# Mutating a minibinder against ArdA

The target is the antirestriction protein ArdA from Trinickia soli, possibly a single domain of it.

Target sequence: MNTYCACPYNLDAVGFCFGTFDEYLQRAAACADSFGNVVEEFEIQFIDGDAADAQLFAAFGVDQAGLSAWFDRVEDLRSEVKAAAFYLASRCGQTVGDAIDNAEDVIIRKGELADAAAEQFDDFYSDLPRGVRMYVDIEAYARDCRLSGDLDEFEFAGQAYTVLNANEC

Starting minibinder: MTKRERKRRRRRRRAFRAIIRNLRRTLREAGLSKDDPRAQEILRELAEHAGTDDDEYEEALELLKQ

Modelled complex:
Amino acid sequence: MNTYCACPYNLDAVGFCFGTFDEYLQRAAACADSFGNVVEEFEIQFIDGDAADAQLFAAFGVDQAGLSAWFDRVEDLRSEVKAAAFYLASRCGQTVGDAIDNAEDVIIRKGELADAAAEQFDDFYSDLPRGVRMYVDIEAYARDCRLSGDLDEFEFAGQAYTVLNANEC
Amino acid sequence: MTKRERKRRRRRRRAFRAIIRNLRRTLREAGLSKDDPRAQEILRELAEHAGTDDDEYEEALELLKQ
Repeated sequence: MNTYCACPYNLDAVGFCFGTFDEYLQRAAACADSFGNVVEEFEIQFIDGDAADAQLFAAFGVDQAGLSAWFDRVEDLRSEVKAAAFYLASRCGQTVGDAIDNAEDVIIRKGELADAAAEQFDDFYSDLPRGVRMYVDIEAYARDCRLSGDLDEFEFAGQAYTVLNANEC
Repeated sequence: MTKRERKRRRRRRRAFRAIIRNLRRTLREAGLSKDDPRAQEILRELAEHAGTDDDEYEEALELLKQ
């Protein structure tokens, strides 16, 4: 599971680690300096955990104000939805809020562009007679999709993904 | 029609157009002349499996004949 740290800006207070938002709230409420003053402001750091979450957390620039939304809307998303949100924020220039809101509208496949194009063709033309299929140049189709921007390949957490509706992003 | 169905239909139409752009060349490279009736049959099969409308099919047929 993911480990985060809340580091007080108050140098007289000791930070703490947490794994859930409830744990953060509990420990933050108990955090005080040597004079008994409650610490209200923290720097939030991703310490250890899932590589995809680490990359997305960094790309989103998650801070104390954004921590609730991270746990509430992002951490439990399926890996492909996280990849889509990363794509929208990093490649398409959307704000973090928009990227989260729009991630489920991204049609995404795990894998390289050529494979995604072939899979899309098979999805649209299932059971096509071999005598017809032999005249379809799948490699040329894939090349056209790349050049037109209909399909767009990117990497996230060491994994290749291809967006199938890239010109709508 | 749902939002998801509209998105799929748009992707299918784009795929069909991309496939047709290369079909004339592919047939020529396979030795089929533009007058060969098998070219029209191939186009009809592709259109039927993709569920294209009549306007899409006629447009593709005109491109194939060029």

All structures and binding changes here are computed from modelled interfaces rather than measured.

## A15Y

Binder A15, in helix 1, lies against target F124 and Y141. With tyrosine there, the variant underperforms the starting design in silico. The ring keeps both neighbors, reaches C145 and hydrogen-bonds to Q120, but binder K3 and K7 lose their salt bridges to target D105. The bulk may disturb how the helix sits, and the starting design remains the template.

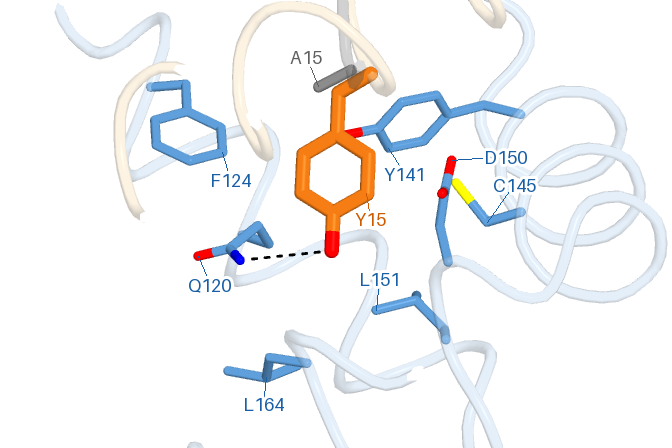
A15Y near target Q120, F124, Y141 and C145, with the old side chain gray, the new one orange and target residues blue. These views use one predicted model apiece and draw its polar contacts as dashes; the discussion ignores those that don't recur across predictions.

## R11L/R21N/T26L/L27S

In helix 1, binder R11 contacts target I107, F124 and L164 and hydrogen-bonds to Q120. Binder R21 pairs with target D144, while T26 and L27 touch target Y135. This variant ranks far worse, and its complex cannot be modelled reliably. Removing two arginines from an acidic surface and a leucine from beside Y135 could each hurt, but the effects are inseparable.

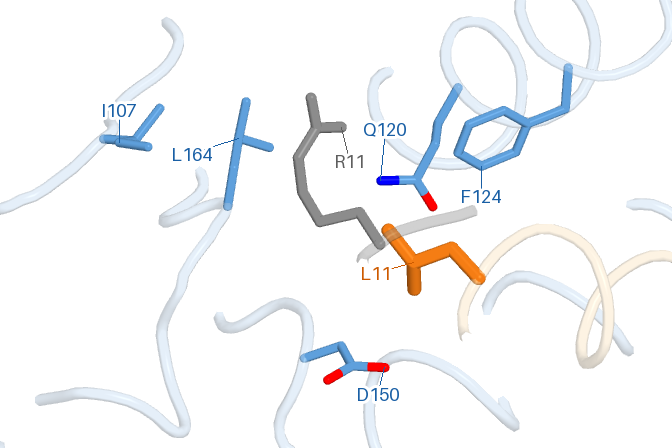
R11L with target I107, Q120, F124 and L164.

## K7N/R8Y/R25Y/T26L

Binder K7, R8 and R25, all in helix 1, form salt bridges with target D105, D123 and D137 respectively. R8 also touches target F124, and T26 meets Y135. The combination is predicted to be severely damaging, with no dependable binding geometry. Lost charge complementarity is a plausible cause, though T26L, shared with the previous variant, could also contribute.

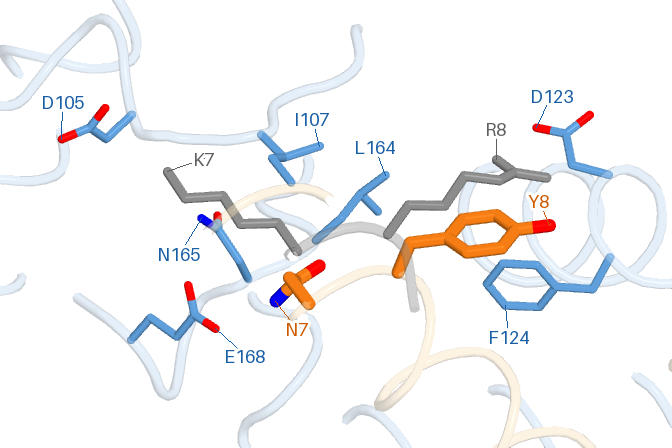
K7N and R8Y with target D105, D123 and F124.

## A18I

Binder A18 sits one helical turn beyond position 15, against target Y141. Isoleucine here outperforms the template in silico. It keeps Y141 and extends to target D144, probably filling space that a methyl group leaves empty. The gain comes even though binder K3, K7 and R10 lose their salt bridges, suggesting that these are secondary. A18I becomes the template.

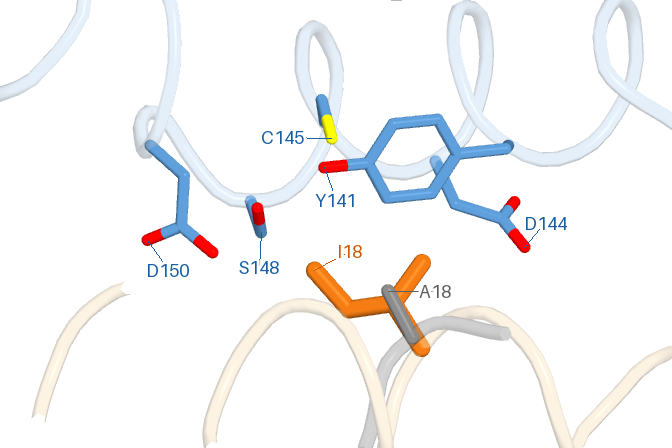
A18I beside target Y141, D144 and C145.

## A15S

Binder A15 still rests against target F124 and Y141. Changing it to serine is predicted to be neutral. S15 retains both contacts and adds a hydrogen bond to Y141. The small side chain seems to fit, but burying a hydroxyl costs desolvation, which may cancel the new bond. The template keeps alanine.

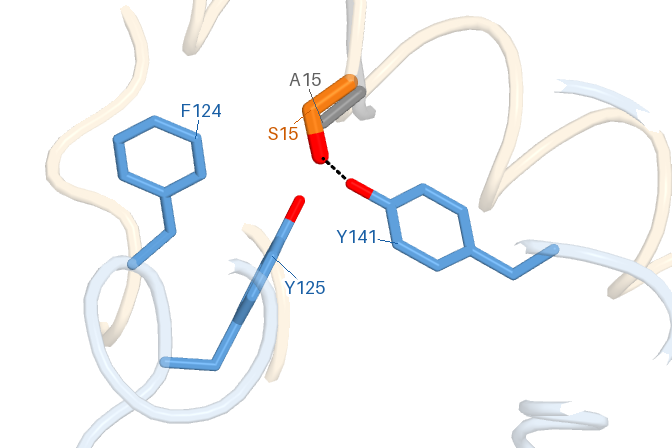
A15S among target F124, Y125 and Y141.

## K7T/R10H/A15V/H49V

Binder K7 and R10 only graze target E168 in the template, A15 meets F124 and Y141, and H49, in helix 2, lies against target Y125 and L128. The set is predicted to be tolerated, without a gain, and is not kept. T7 and H10 remain marginal, V15 adds target Q120, and V49 keeps the histidine's partners while adding D127. The two basic residues apparently contribute little here.

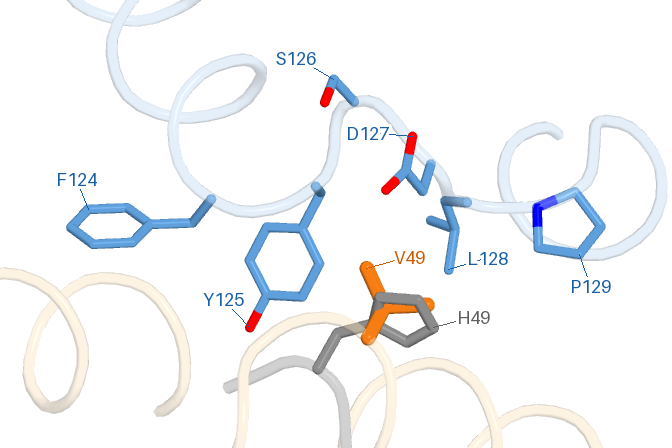
H49V beside target Y125, D127 and L128.

## R21K/R25Y/H49Y/A50S

In helix 1, binder R21 brushes target D144 and R25 pairs with D137. In helix 2, H49 touches target Y125 and L128, and A50 touches Y125. The variant ranks worse than the template. Y49 gains target P129 and a hydrogen bond to D127, but K21, Y25 and S50 make no lasting contact. Losing the salt bridge and the alanine's packing may outweigh what the tyrosine adds.

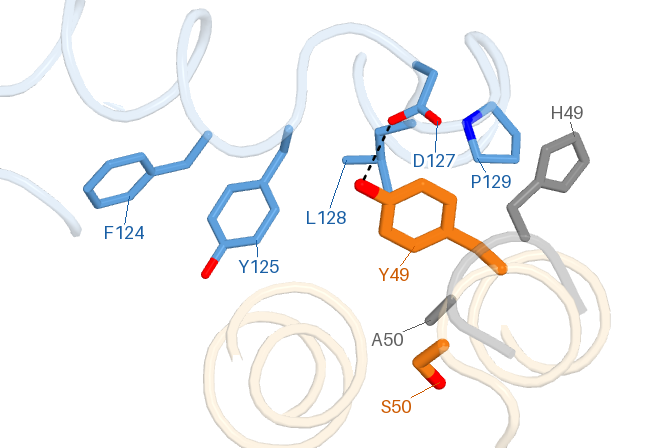
H49Y and A50S near target Y125, D127, L128 and P129, with the old binder superposed on the new pose.

## R14Y/R21F/L32F/E45I

In helix 1, binder R14 forms a salt bridge with target D150, and R21 skims D144. Binder L32, in the loop, touches target Y135, and E45, in helix 2, meets P129 and V132. Together the mutations are predicted to be neutral, so the template stands. Y14 moves to target N167, F21 makes no stable contact, and F32 and I45 keep their predecessors' partners. The D150 bridge looks dispensable, although gains and losses could be cancelling.

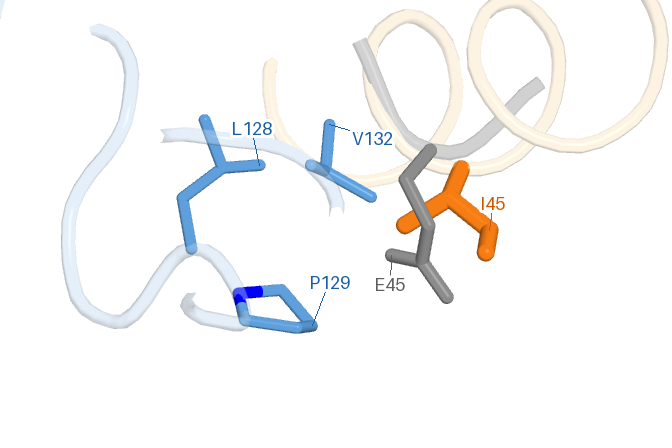
E45I with target L128, P129 and V132.

## R8H/A15L/F16V/L32Y

In helix 1, binder R8 engages target D123 and F124, A15 meets F124 and Y141, and F16 lightly touches Y125. Loop residue L32 rests against target Y135. This variant underperforms by a wide margin in silico. Y32 hydrogen-bonds to Y135 and V16 stays peripheral, but H8 disengages, L15 trades Y141 for D150, and binder R11 leaves F124. Weakened packing around F124 is a likely explanation.

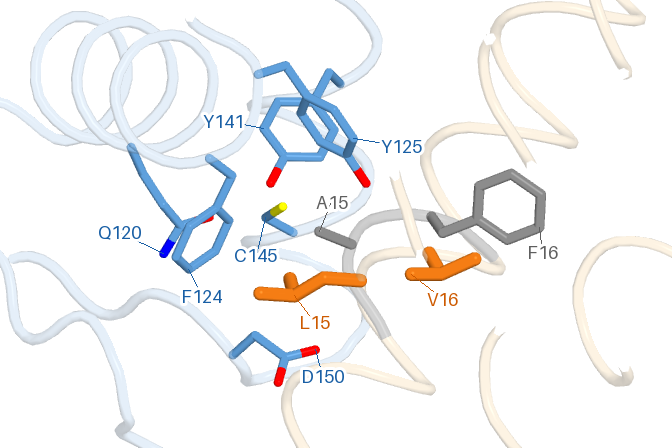
A15L and F16V near target F124, Y125, Y141 and D150.

## L23I

Binder L23, in helix 1, makes only glancing contact with target Y135 in the template. Its isomer isoleucine ranks about the same and is not adopted. I23 sits against target Y135 and V136, while binder I19 loses V136 and A15 loses Y141. The altered branching seems to redistribute the packing without improving it.

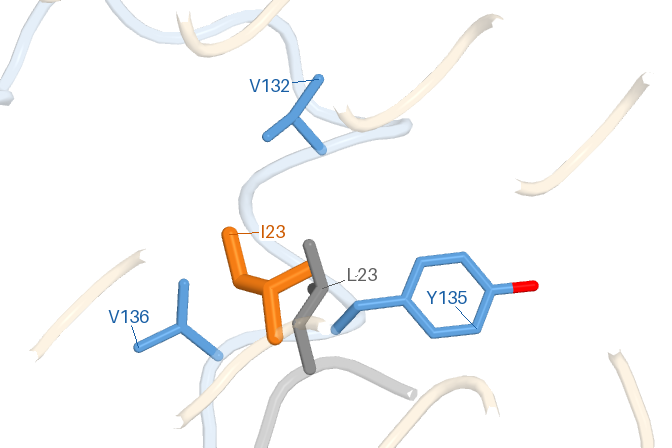
L23I with target V132, Y135 and V136.

## R10Q/L32T/I42F/E45N

Binder R10, in helix 1, is at the fringe of target E168, and loop residue L32 contacts Y135. In helix 2, I42 touches target V132 and Y135, and E45 touches P129 and V132. These mutations are predicted to be strongly deleterious, and no trustworthy complex emerges. A smaller, more polar residue at 32 and a bulky ring at 42 might spoil the fit around Y135, but neither is tested alone.

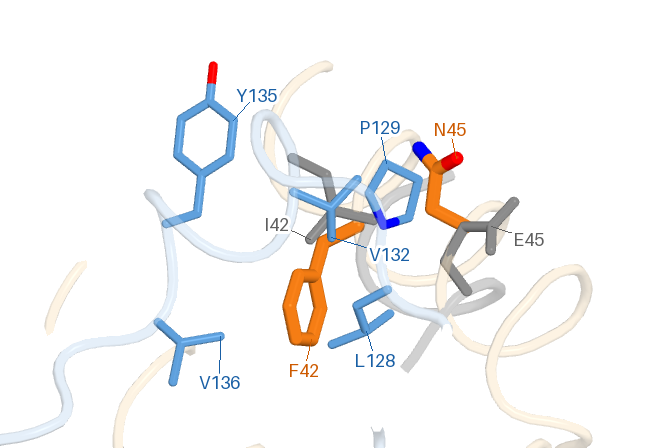
I42F and E45N near target P129, V132 and Y135.

## R14P/A15G/R21L/L46M

In helix 1, binder R14 pairs with target D150, A15 meets F124 and Y141, and R21 grazes D144. In helix 2, L46 nestles among target Y125, L128, V132 and V136. The variant underperforms in silico. The binder shifts, bringing P14 against target Q120 and F124 and pulling R8 and R11 off F124. G15 retains only faint contacts, L21 has none that persist, and M46 loses both valines. Adjacent proline and glycine probably destabilize the helix.

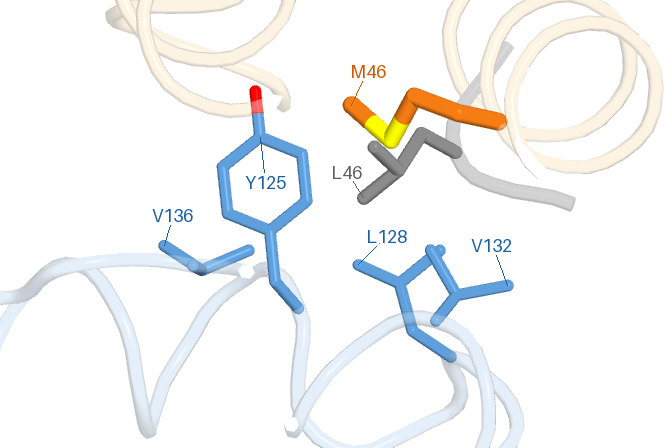
L46M with target Y125, L128, V132 and V136.

## R12Y/L27Q/L46F/H49N

In helix 1, binder R12 lies against target F124 and L27 against Y135. In helix 2, L46 and H49 share target Y125 and L128, with L46 also reaching V132 and V136. The variant ranks far below the template, and its placement on the target is too uncertain to interpret. Phenylalanine may crowd the site at 46, and glutamine removes a hydrophobic partner of Y135, but any of the four could be responsible.

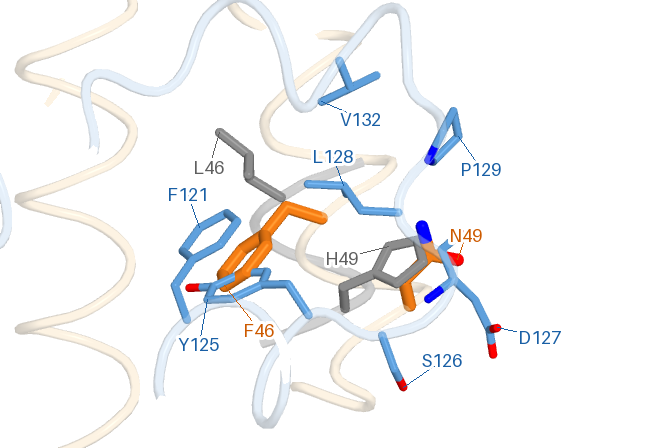
H49N and L46F near target Y125, L128 and V132, with the variant superposed on the earlier design's pose.

## R14H/E45K/L46M/H49M

Binder R14, in helix 1, pairs with target D150, while E45, L46 and H49 of helix 2 cover the target stretch from Y125 to V136. The prediction is that this set is highly damaging. H14 keeps a hydrogen bond to D150, but K45 loses target P129, M46 again loses V132 and V136, and M49 exchanges Y125 for D127. Thinner hydrophobic packing may contribute, though these changes hardly explain so large a drop.

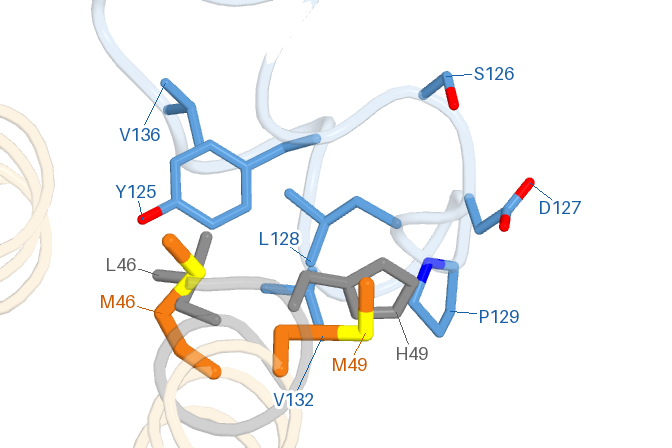
H49M and L46M with target Y125, D127, L128, V132 and V136.

## A15S/I42V/E45Q/H49V

Binder A15 contacts target F124 and Y141. Along helix 2, I42 meets target V132 and Y135, E45 meets P129 and V132, and H49 meets Y125 and L128. The combination is predicted to be beneficial and becomes the template. S15 hydrogen-bonds to both Y125 and Y141, V42 keeps Y135, Q45 keeps V132, and V49 keeps both partners. Removing a negative charge may suit this acidic target. Since A15S alone is neutral, the gain probably involves helix 2, but no single mutation can be credited.

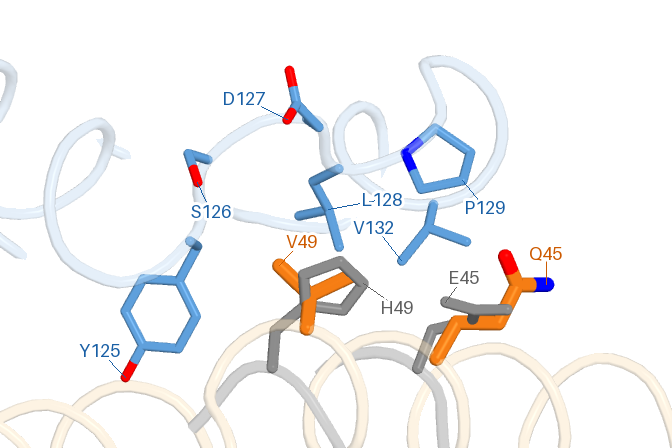
H49V and E45Q with target Y125, L128, P129 and V132.

## R12Q/S15K/R21K/L32N

In helix 1, binder R12 touches target F124, S15 hydrogen-bonds to Y125 and Y141, and R21 has no persistent partner. Loop residue L32 contacts target Y135. The variant ranks much worse, yields no credible docked structure and is dropped. A long, charged lysine probably fits poorly among the aromatic rings at position 15, and asparagine at 32 may compound the problem.

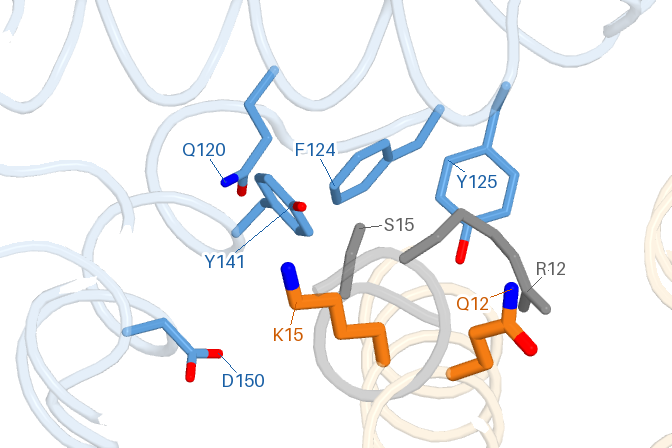
S15K and R12Q near target F124, Y125 and Y141.

## The resulting design

The best design carries A15S/A18I/I42V/E45Q/H49V. It ranks better than the start, and its interface is predicted with confidence.

Final sequence: MTKRERKRRRRRRRSFRIIIRNLRRTLREAGLSKDDPRAQEVLRQLAEVAGTDDDEYEEALELLKQ

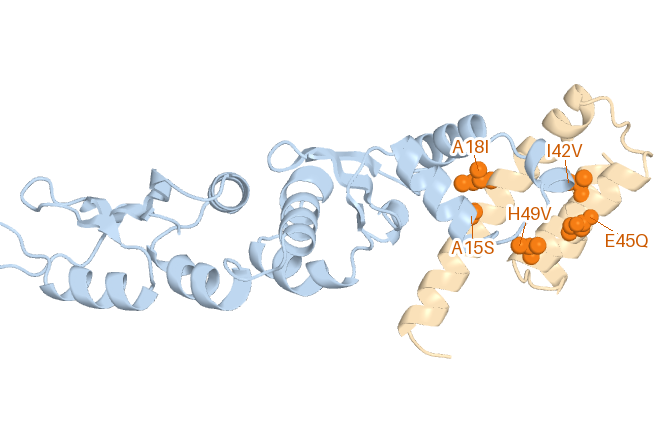
The whole final complex, with the target pale blue, the binder pale orange and side chains that differ from the start as orange spheres.

## What ArdA wants from a binder

The predictions favor close packing against target F124, Y125 and Y141. Binder position 18 gives the clearest lesson, since isoleucine alone improves on alanine. Its neighbor I19, never varied, contacts target F121, Y125 and Y141. Position 15 does best with a compact side chain: alanine, serine or, in one combination, valine. Tyrosine there ranks worse, as do combinations containing leucine, lysine or glycine.

A second patch, around target L128, V132 and Y135, appears to favor hydrophobic partners, though the evidence comes mostly from grouped mutations. The better designs keep leucine at binder positions 27 and 46, leucine or phenylalanine at 32, leucine or isoleucine at 23, and alanine at 50. V42, Q45 and V49 work as a set alongside S15.

Basic residues in helix 1 complement the acidic surroundings. Every variant replacing binder R8, R11, R12 or R25 ranks worse, always alongside other mutations, whereas K7, R10, R14 and R21 look more replaceable. The models argue against stripping several engaged arginines, placing polar residues at 27 or 32, replacing L46 with methionine or phenylalanine, and putting proline and glycine in helix 1.